The target is a 4Fe-4S Wbl-type domain-containing protein.

Target sequence: MNQQQILDLYQWAPGICFRHPSKREVPTTHVETIRPAAGGIQDVRACKDCVVAMEEQRQEAAQRHGEPYSPGHLGSAEGGDTRR

Starting nanobody, numbered sequentially rather than by an antibody scheme: QLQLVESGGGLVQAGGSLRLSCTASGSSSIMGWFRQGPGKEREFVAVIDSDGGSPQYVDSVKGRFTISRDNAKNTLYLQMNSLKSEDTAVYYCAALTVTEGFFLMQWGKGTRVTVSS

The predicted pose of the binder on its target:
């Protein structure tokens, strides 16, 4: 699956990338929700470059662990700890 | 695994100032401060991006608190001026990290700030 096919799996809207805020408002997608007990940063958004980079990291990790890789799920992390 | 250690908390009279520090064991992208007052939920205070720009604050501290970072020292700061009794809380340093393409929120153990009237 090429990069454009991966990017097409996401919903894009104007926003600020969590890693590249100096780009200001660019196309971004939701990649994480931060839910501390009260208030705080709720919506972490990523630009296209960051989405590609994180998907590559997940693909490489899946290969190392002998696990299947399914792109398009950056905003949902099975087994992640979001309770804090 | 990023480790975060806060310091600089203490007892201060209303109207006073404190500067909190948080030393990280490595670099991270987004860092911020959260706080938990007595009997309350943990709340967002301030956040700063990876290059030290674009700070954002909860409305109740705007104009009084300043977040900054020194990436050469892997250290995050919170300058707290014009302190009020409602600022009394345990202040936690937080960092958003990415490991193998997954997000992890890393937390420090906290430093206590008590503002007396």
């Amino acid at each position: 699956m090429n990069q454009q096919q991966i990017l097409d799996l996401y919903q894009w809207a104007p926003g600020i990338c969590f890693r590249h805020p100096s780009k200001r408002e660019v196309p971004t997608t939701h990649v994480e929700t931060i839910r501390p007990a009260a208030g705080g940063i709720q919506d972490v958004r990523a630009c296209k470059d960051c989405v590609v980079a994180m998907e590559e990291q997940r693909q490489e990790a899946a290969q190392r662990h002998g696990e299947p890789y399914s792109p398009g799920h950056l905003g949902s992390a099975e087994g992640g700890d979001t309770r804090r | 695994q990023l480790q975060l250690v806060e310091s600089g908390g203490g007892l201060v009279q209303a109207g006073g100032s404190l500067r909190l520090s948080c030393t990280a064991s490595g670099s991270s992208s987004i860092m911020g401060w959260f706080r938990q007052g007595p009997g309350k939920e943990r709340e967002f205070v301030a956040v700063i991006d990876s290059d030290g720009g674009s700070p954002q604050y909860v409305d109740s501290v705007k104009g009084r608190f300043t977040i900054s970072r020194d990436n050469a020292k892997n250290t995050l700061y919170l300058q707290m001026n014009s302190l009020k009794s409602e600022d009394t809380a345990v202040y936690y340093c937080a960092a958003l990290t990415v490991t193998e393409g997954f997000f992890l929120m890393q937390w420090g153990k906290g430093t206590r700030v008590t503002v007396s009237s």

Every structure and binding outcome here is computed, not measured.

We begin with S50K/G101S. Binder S50 only grazes target R19, while G101 hydrogen-bonds through its backbone to Q57 and R58 on a target helix. Once these mutations are introduced, the predicted interaction weakens, and the starting design remains the parent sequence. The variant has no reliable pose. A side chain at 101 may crowd the helix, or the lysine may repel R19.

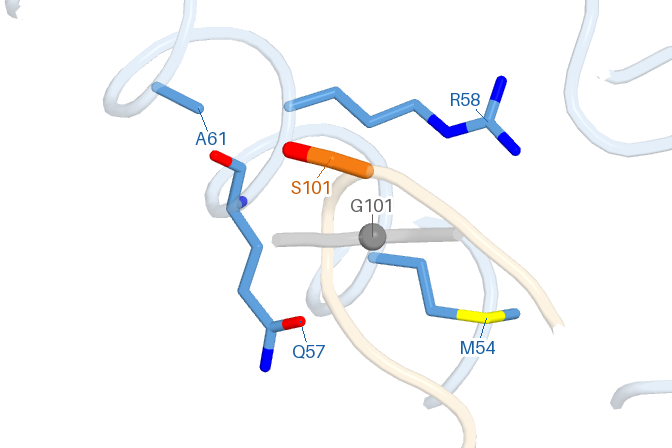
G101S laid onto the parent's pose, with the old residue gray, the new one orange and target M54, Q57, R58 and A61 blue. Only one of the repeated predictions is pictured each time, with dashes for its possible hydrogen bonds; the text goes by what most predictions agree on, which may be fewer bonds.

L96E/G101P changes the same glycine, along with a leucine that rests on V44 in a target strand. Following these mutations, the target is expected to be bound less well than by the parent sequence. The modelled placement is uncertain, but chemistry suggests two costs: glutamate brings a charge to a nonpolar contact, and proline restricts the backbone and removes its amide hydrogen.

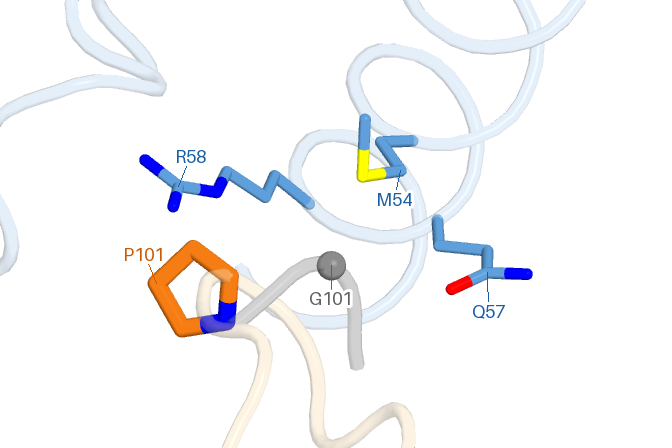
G101P superimposed on the parent's pose, beside target M54, Q57 and R58.

In S29D/V98L, the original serine touches F18 in a target loop, and the valine touches target F18, R19 and M54. This binder should bind far more avidly than the parent sequence, and both mutations are carried forward. D29 keeps the F18 contact, lies against R19 and forms a salt bridge with it, while L98 contacts only M54. The new charge pair is a likely contributor, although its effect cannot be separated from the leucine's.

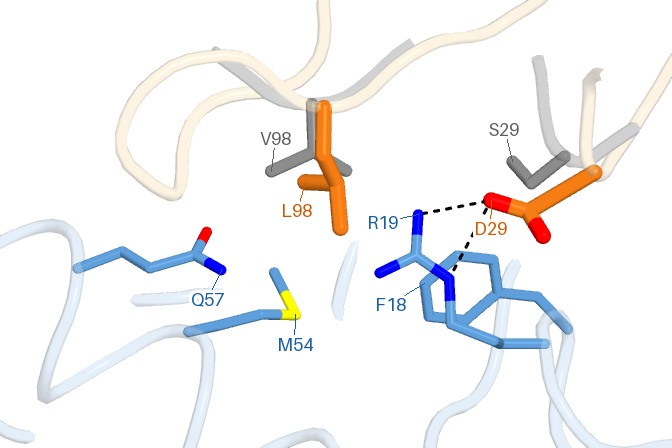
S29D and V98L with target F18, R19, M54 and Q57.

V47W/L98Y puts aromatic rings in place of V47, which contacts target Q42, and L98, which contacts target M54. The modelled interface is plausibly less stable, so the parent sequence stays. W47 finds no lasting partner. Y98 hydrogen-bonds with target R19 and M54 and lies against M54, Q57 and L74. Nearby, binder E100 gains a backbone bond to Q57 but loses target A61 and its salt bridge to target R64, while binder G101 loses its bond to Q57. The tyrosine may gain its contacts by displacing the rest of the loop.

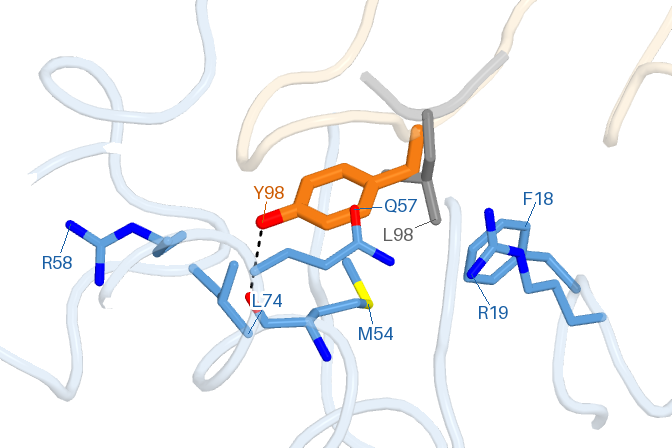
L98Y among target F18, R19, M54, Q57, R58 and L74.

Q56T/E100F alters a glutamine that brushes target Q42 and the glutamate that sits on target A61 and pairs with R64. With these mutations in place, the predicted interaction weakens sharply, and no dependable pose emerges. Loss of the salt bridge is a reasonable suspect, though the threonine may also matter.

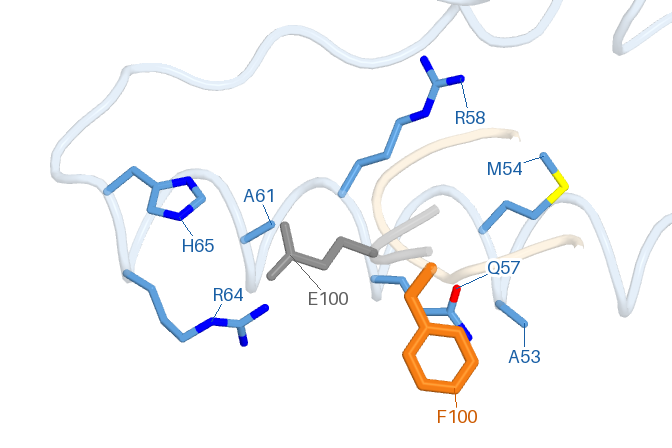
E100F laid onto the parent's pose, near target Q57, A61, R64 and H65.

G101S/L104Y combines serine at the glycine that bonds to target Q57 and R58 with a change at L104, which has no persistent target contact. The target is predicted to be bound far worse than by the parent sequence. The binder cannot be placed with confidence. Both variants containing G101S fare poorly, which casts suspicion on the serine without isolating it.

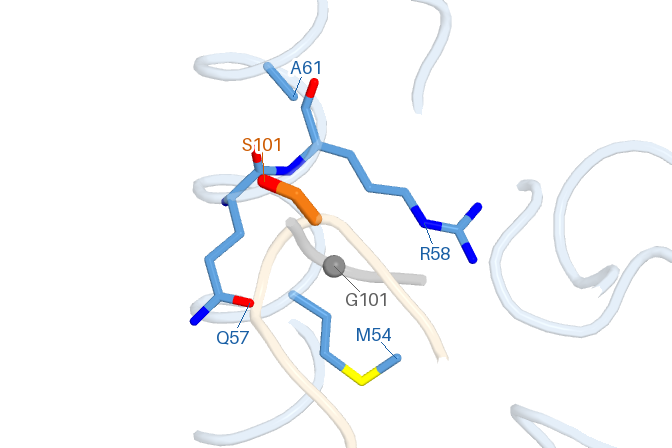
G101S overlaid on the parent's pose, with target M54, Q57, R58 and A61.

Next comes L98I/F103Y. L98 touches target M54, and F103 lies against target F18, V31, E32 and M54, where a loop, a strand and a helix meet. This binder should bind much less avidly than the parent sequence. Its pose is unresolved, so we can only infer that the added hydroxyl suits this largely nonpolar patch poorly, or that isoleucine's branching near the backbone disturbs the fit.

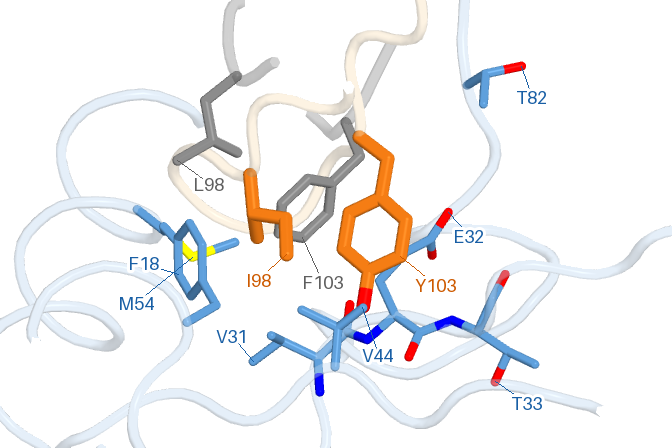
L98I and F103Y laid onto the parent's pose, near target F18, V31, E32 and M54.

G101H/L104V puts a ring on the glycine that bonds to the target helix and shortens a leucine with no steady partner. The computed interface is plausibly far less stable, and no trustworthy pose is found. Histidine may be too bulky to let the binder backbone approach target Q57 and R58.

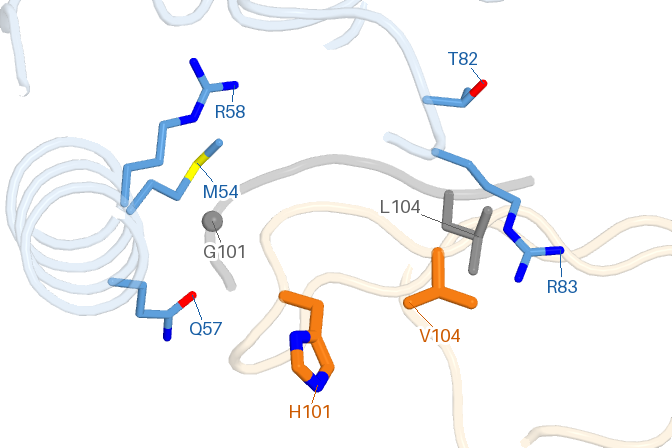
G101H and L104V superimposed on the parent's pose, with target M54, Q57, R58, T82 and R83.

In P55T/F102Y, the proline has no regular contact with the target, and the phenylalanine leans on target R58. Once the pair is introduced, the predicted interaction strengthens, and this variant becomes the parent sequence. Y102 still leans on R58 and T55 still lacks a partner, but binder S50 gains a hydrogen bond to the backbone of target F18. Contacts at the mutated positions do not explain the gain. Removing the proline might let the segment around S50 settle differently.

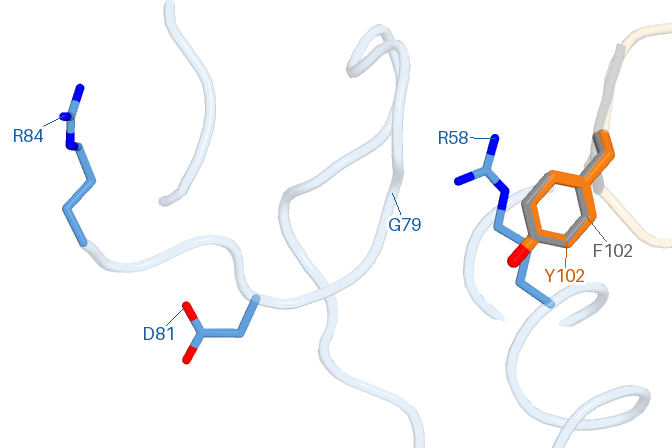
F102Y with target R58, G79, D81 and R84.

I30V/F103P shrinks two nonpolar residues: I30, which touches target F18 and V44, and F103, in the patch around target F18 and M54. Following these mutations, the target is expected to be bound far worse than by the parent sequence. V30 scarcely reaches F18, and P103 keeps target E32 and M54 but loses F18 and V31. Binder L98 picks up target R19, yet binder S50 loses its bond to F18 and D51 leaves target P21. Looser packing around F18 probably accounts for much of the decline.

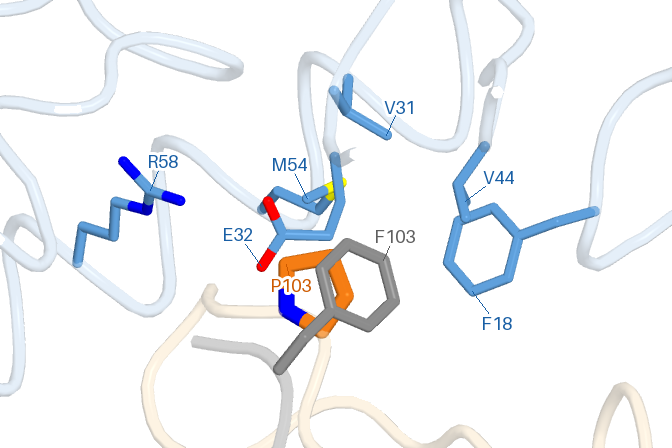
F103P with target F18, V31, E32, V44, M54 and R58.

D51L/F103Y replaces the aspartate lying against target P21 and adds a hydroxyl to the ring that contacts target F18, V31, E32 and M54. The binder should bind far less avidly than the parent sequence. No convincing pose is available. F103Y has now accompanied a large decline with two different partners, suggesting that the patch disfavors the hydroxyl.

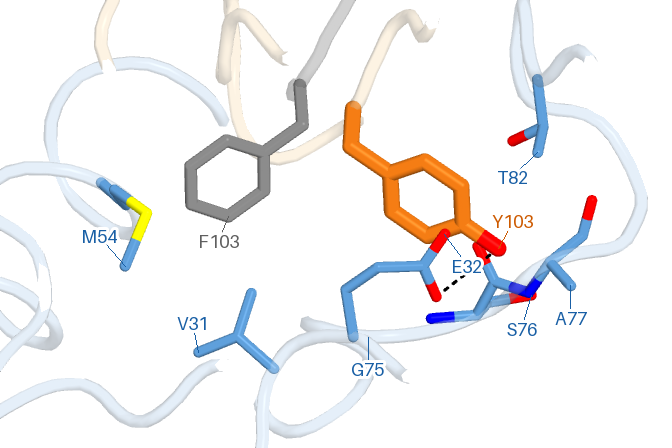
F103Y with target residues including V31, E32 and M54.

D51L/Q56L makes the same change beside target P21 and replaces Q56, which in the current parent sequence touches and hydrogen-bonds to target Q42. The modelled interface is plausibly much less stable. L51 still meets P21, but binder S50 no longer does, and L56 moves to target I41. Leucine's side chain cannot hydrogen-bond, so losing the polar link to Q42 is one likely cost.

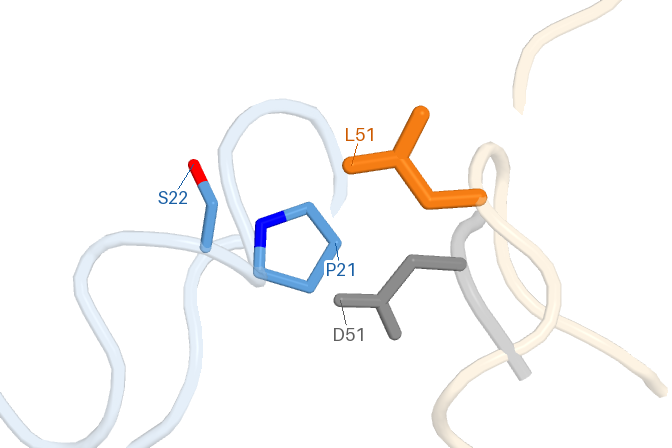
D51L beside target P21 and S22.

E100M/G101L changes neighbors that face the target helix, where E100 contacts A61 and R64 and G101 bonds to Q57 and R58. Once both are introduced, the predicted interaction weakens greatly. The binding geometry is uncertain, but methionine cannot supply a salt bridge, and leucine probably needs more room than position 101 offers.

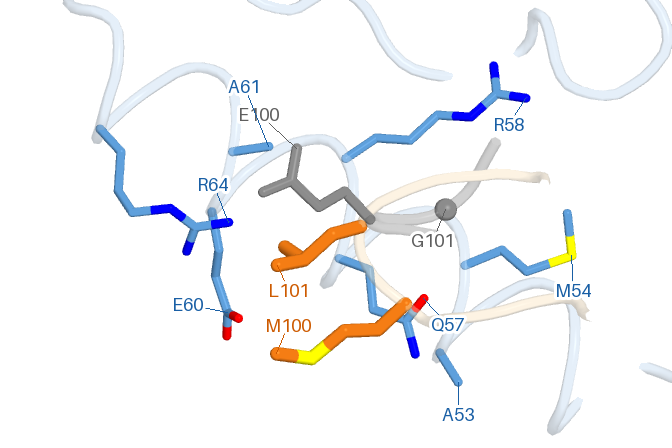
E100M and G101L laid onto the parent's pose, near target Q57, R58, A61 and R64.

L96W/F103K enlarges the leucine on target V44 and puts a charge in place of the ring on target F18, V31, E32 and M54. The target is predicted to be bound far worse than by the parent sequence, and the variant has no well-defined pose. Although lysine could in principle pair with E32, it is probably a poor substitute among the nonpolar residues. Tryptophan may add crowding.

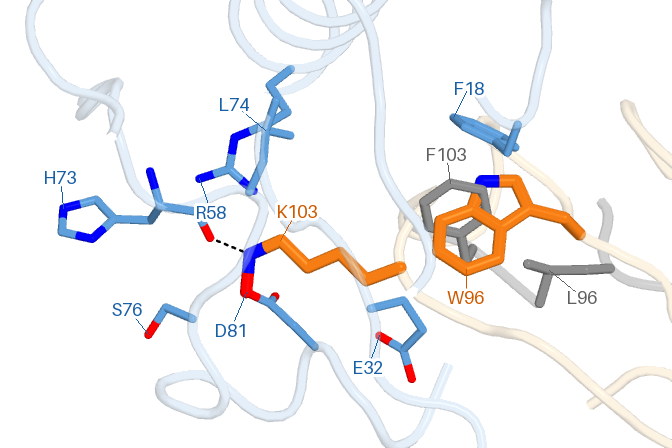
L96W and F103K with target residues including F18, E32, R58 and L74.

Q56S/F103H shortens the glutamine bonded to target Q42 and exchanges the phenyl ring beside target F18 and M54 for imidazole. This binder should bind much less avidly than the parent sequence. Its contacts cannot be assigned reliably. Serine may fall short of Q42, and histidine, although aromatic, may be too small and polar for the patch.

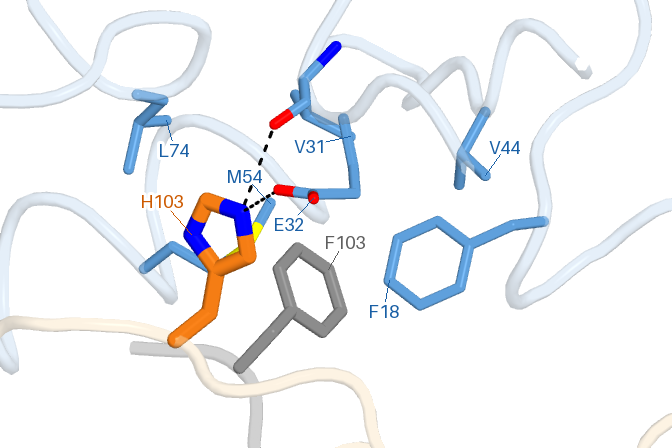
F103H with target F18, V31, E32, V44, M54 and L74.

D29E/D51Y changes two aspartates: D29 touches target F18 and pairs with R19, while D51 touches target P21. The computed interface is plausibly less stable. E29 retains F18 and the salt bridge but no longer lies against R19. Y51 keeps P21 and adds a hydrogen bond to the R19 backbone. Meanwhile, binder S50 loses P21, and binder L96 trades target V44 for E32. The altered packing seems to outweigh the added bond.

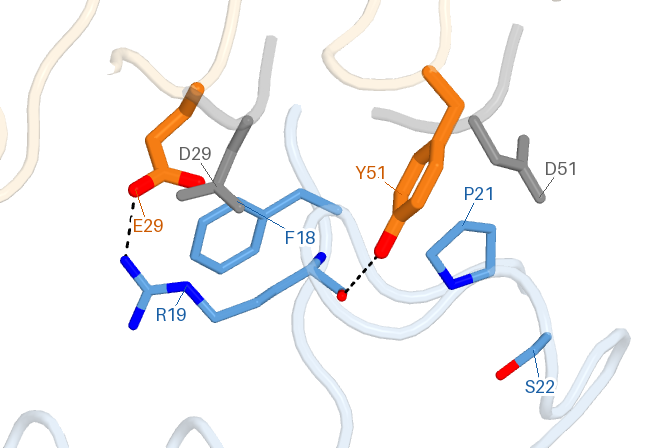
D29E and D51Y with target F18, R19, P21 and S22.

D29E/L96Y again lengthens the acid paired with target R19, now with tyrosine replacing the leucine on target V44. With these mutations, the predicted interaction weakens substantially. E29 again keeps the salt bridge without the close fit against R19, and binder S50 again loses target P21. Y96 contacts target I34 instead of V44, suggesting that the ring does not fit where leucine sits.

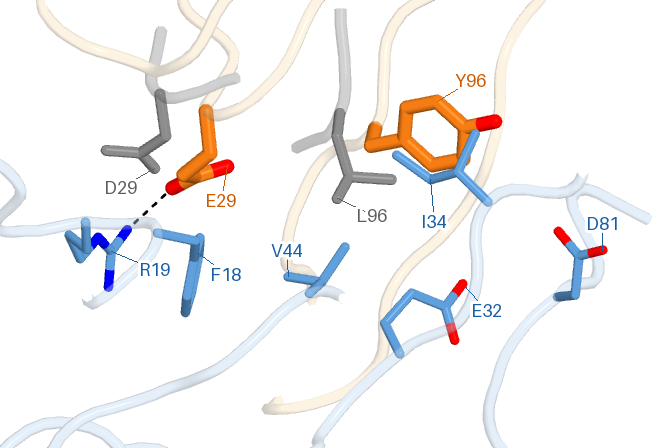
D29E and L96Y with target F18, R19, E32, I34 and V44.

G101V/F103L adds a branched side chain at the glycine bonded to target Q57 and R58, and puts leucine in place of the ring beside target F18 and M54. Following this pair, the target is expected to be bound far worse than by the parent sequence. No pose is secure. Valine may obstruct the approach to the helix, while leucine offers less surface than phenylalanine.

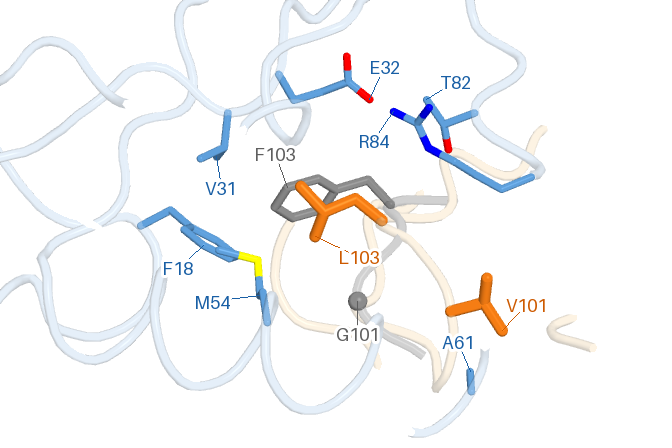
G101V and F103L with target residues including F18, V31, E32, M54 and A61.

Y102S/F103L removes adjacent rings, one resting on target R58 and the other on target F18, V31, E32 and M54. The binder should bind less avidly than the parent sequence, which is retained. L103 preserves the phenylalanine's partners, whereas S102 only skims R58. Binder L98 gains target R19, and binder S50 loses target P21. Leucine can apparently occupy the patch, so the cost may lie partly in the missing ring at 102.

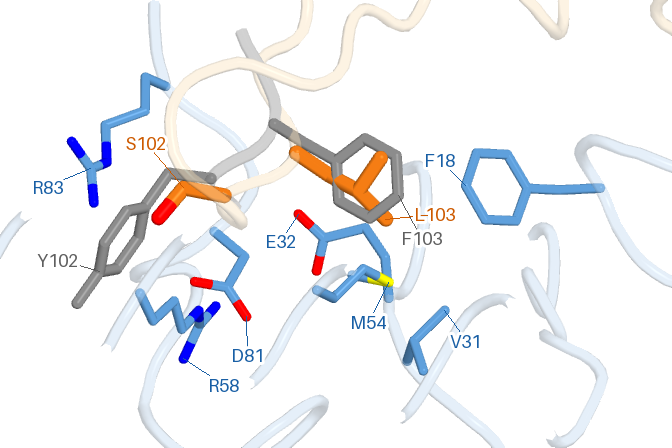
Y102S and F103L with target F18, V31, E32, M54 and R58.

The best design overall carries S29D/P55T/V98L/F102Y. It has a confidently modelled interface and is predicted to bind far better than the starting nanobody.

Its sequence is: QLQLVESGGGLVQAGGSLRLSCTASGSSDIMGWFRQGPGKEREFVAVIDSDGGSTQYVDSVKGRFTISRDNAKNTLYLQMNSLKSEDTAVYYCAALTLTEGYFLMQWGKGTRVTVSS

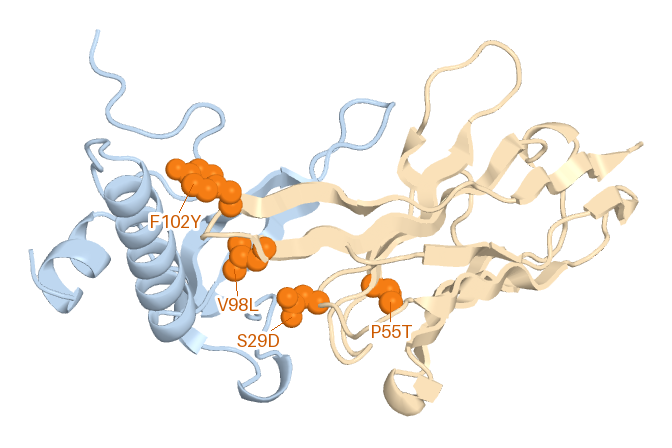
The whole final complex, with the target pale blue, the binder pale orange and the side chains that differ from the start as orange spheres.

Against this target, the predictions favor a binder that covers the nonpolar surface around target F18 and M54 with closely fitted side chains. That means phenylalanine at binder position 103, supported by I30 on target F18 and V44, L96 on V44 and L98 on M54. Along the target helix, they favor glutamate at binder position 100 to pair with R64, glycine at 101 for backbone bonds to Q57 and R58, and an aromatic ring at 102, tyrosine in the best design, against R58. Polar residues complete the interface: binder D29 pairs with and lies against target R19, S50 bonds to the backbone of target F18, D51 meets target P21, and Q56 bonds to target Q42.

The predictions disfavor replacing the binder's G101, putting a polar residue or proline at 103, placing a large ring or a charge at 96, and giving up the acid at 100 or the glutamine at 56. Because the mutations come in pairs, each single-position preference is an inference. Extra contacts alone are not enough: variants with tyrosine at 51 or 98 make new hydrogen bonds but lose established contacts, and both are predicted to bind less well.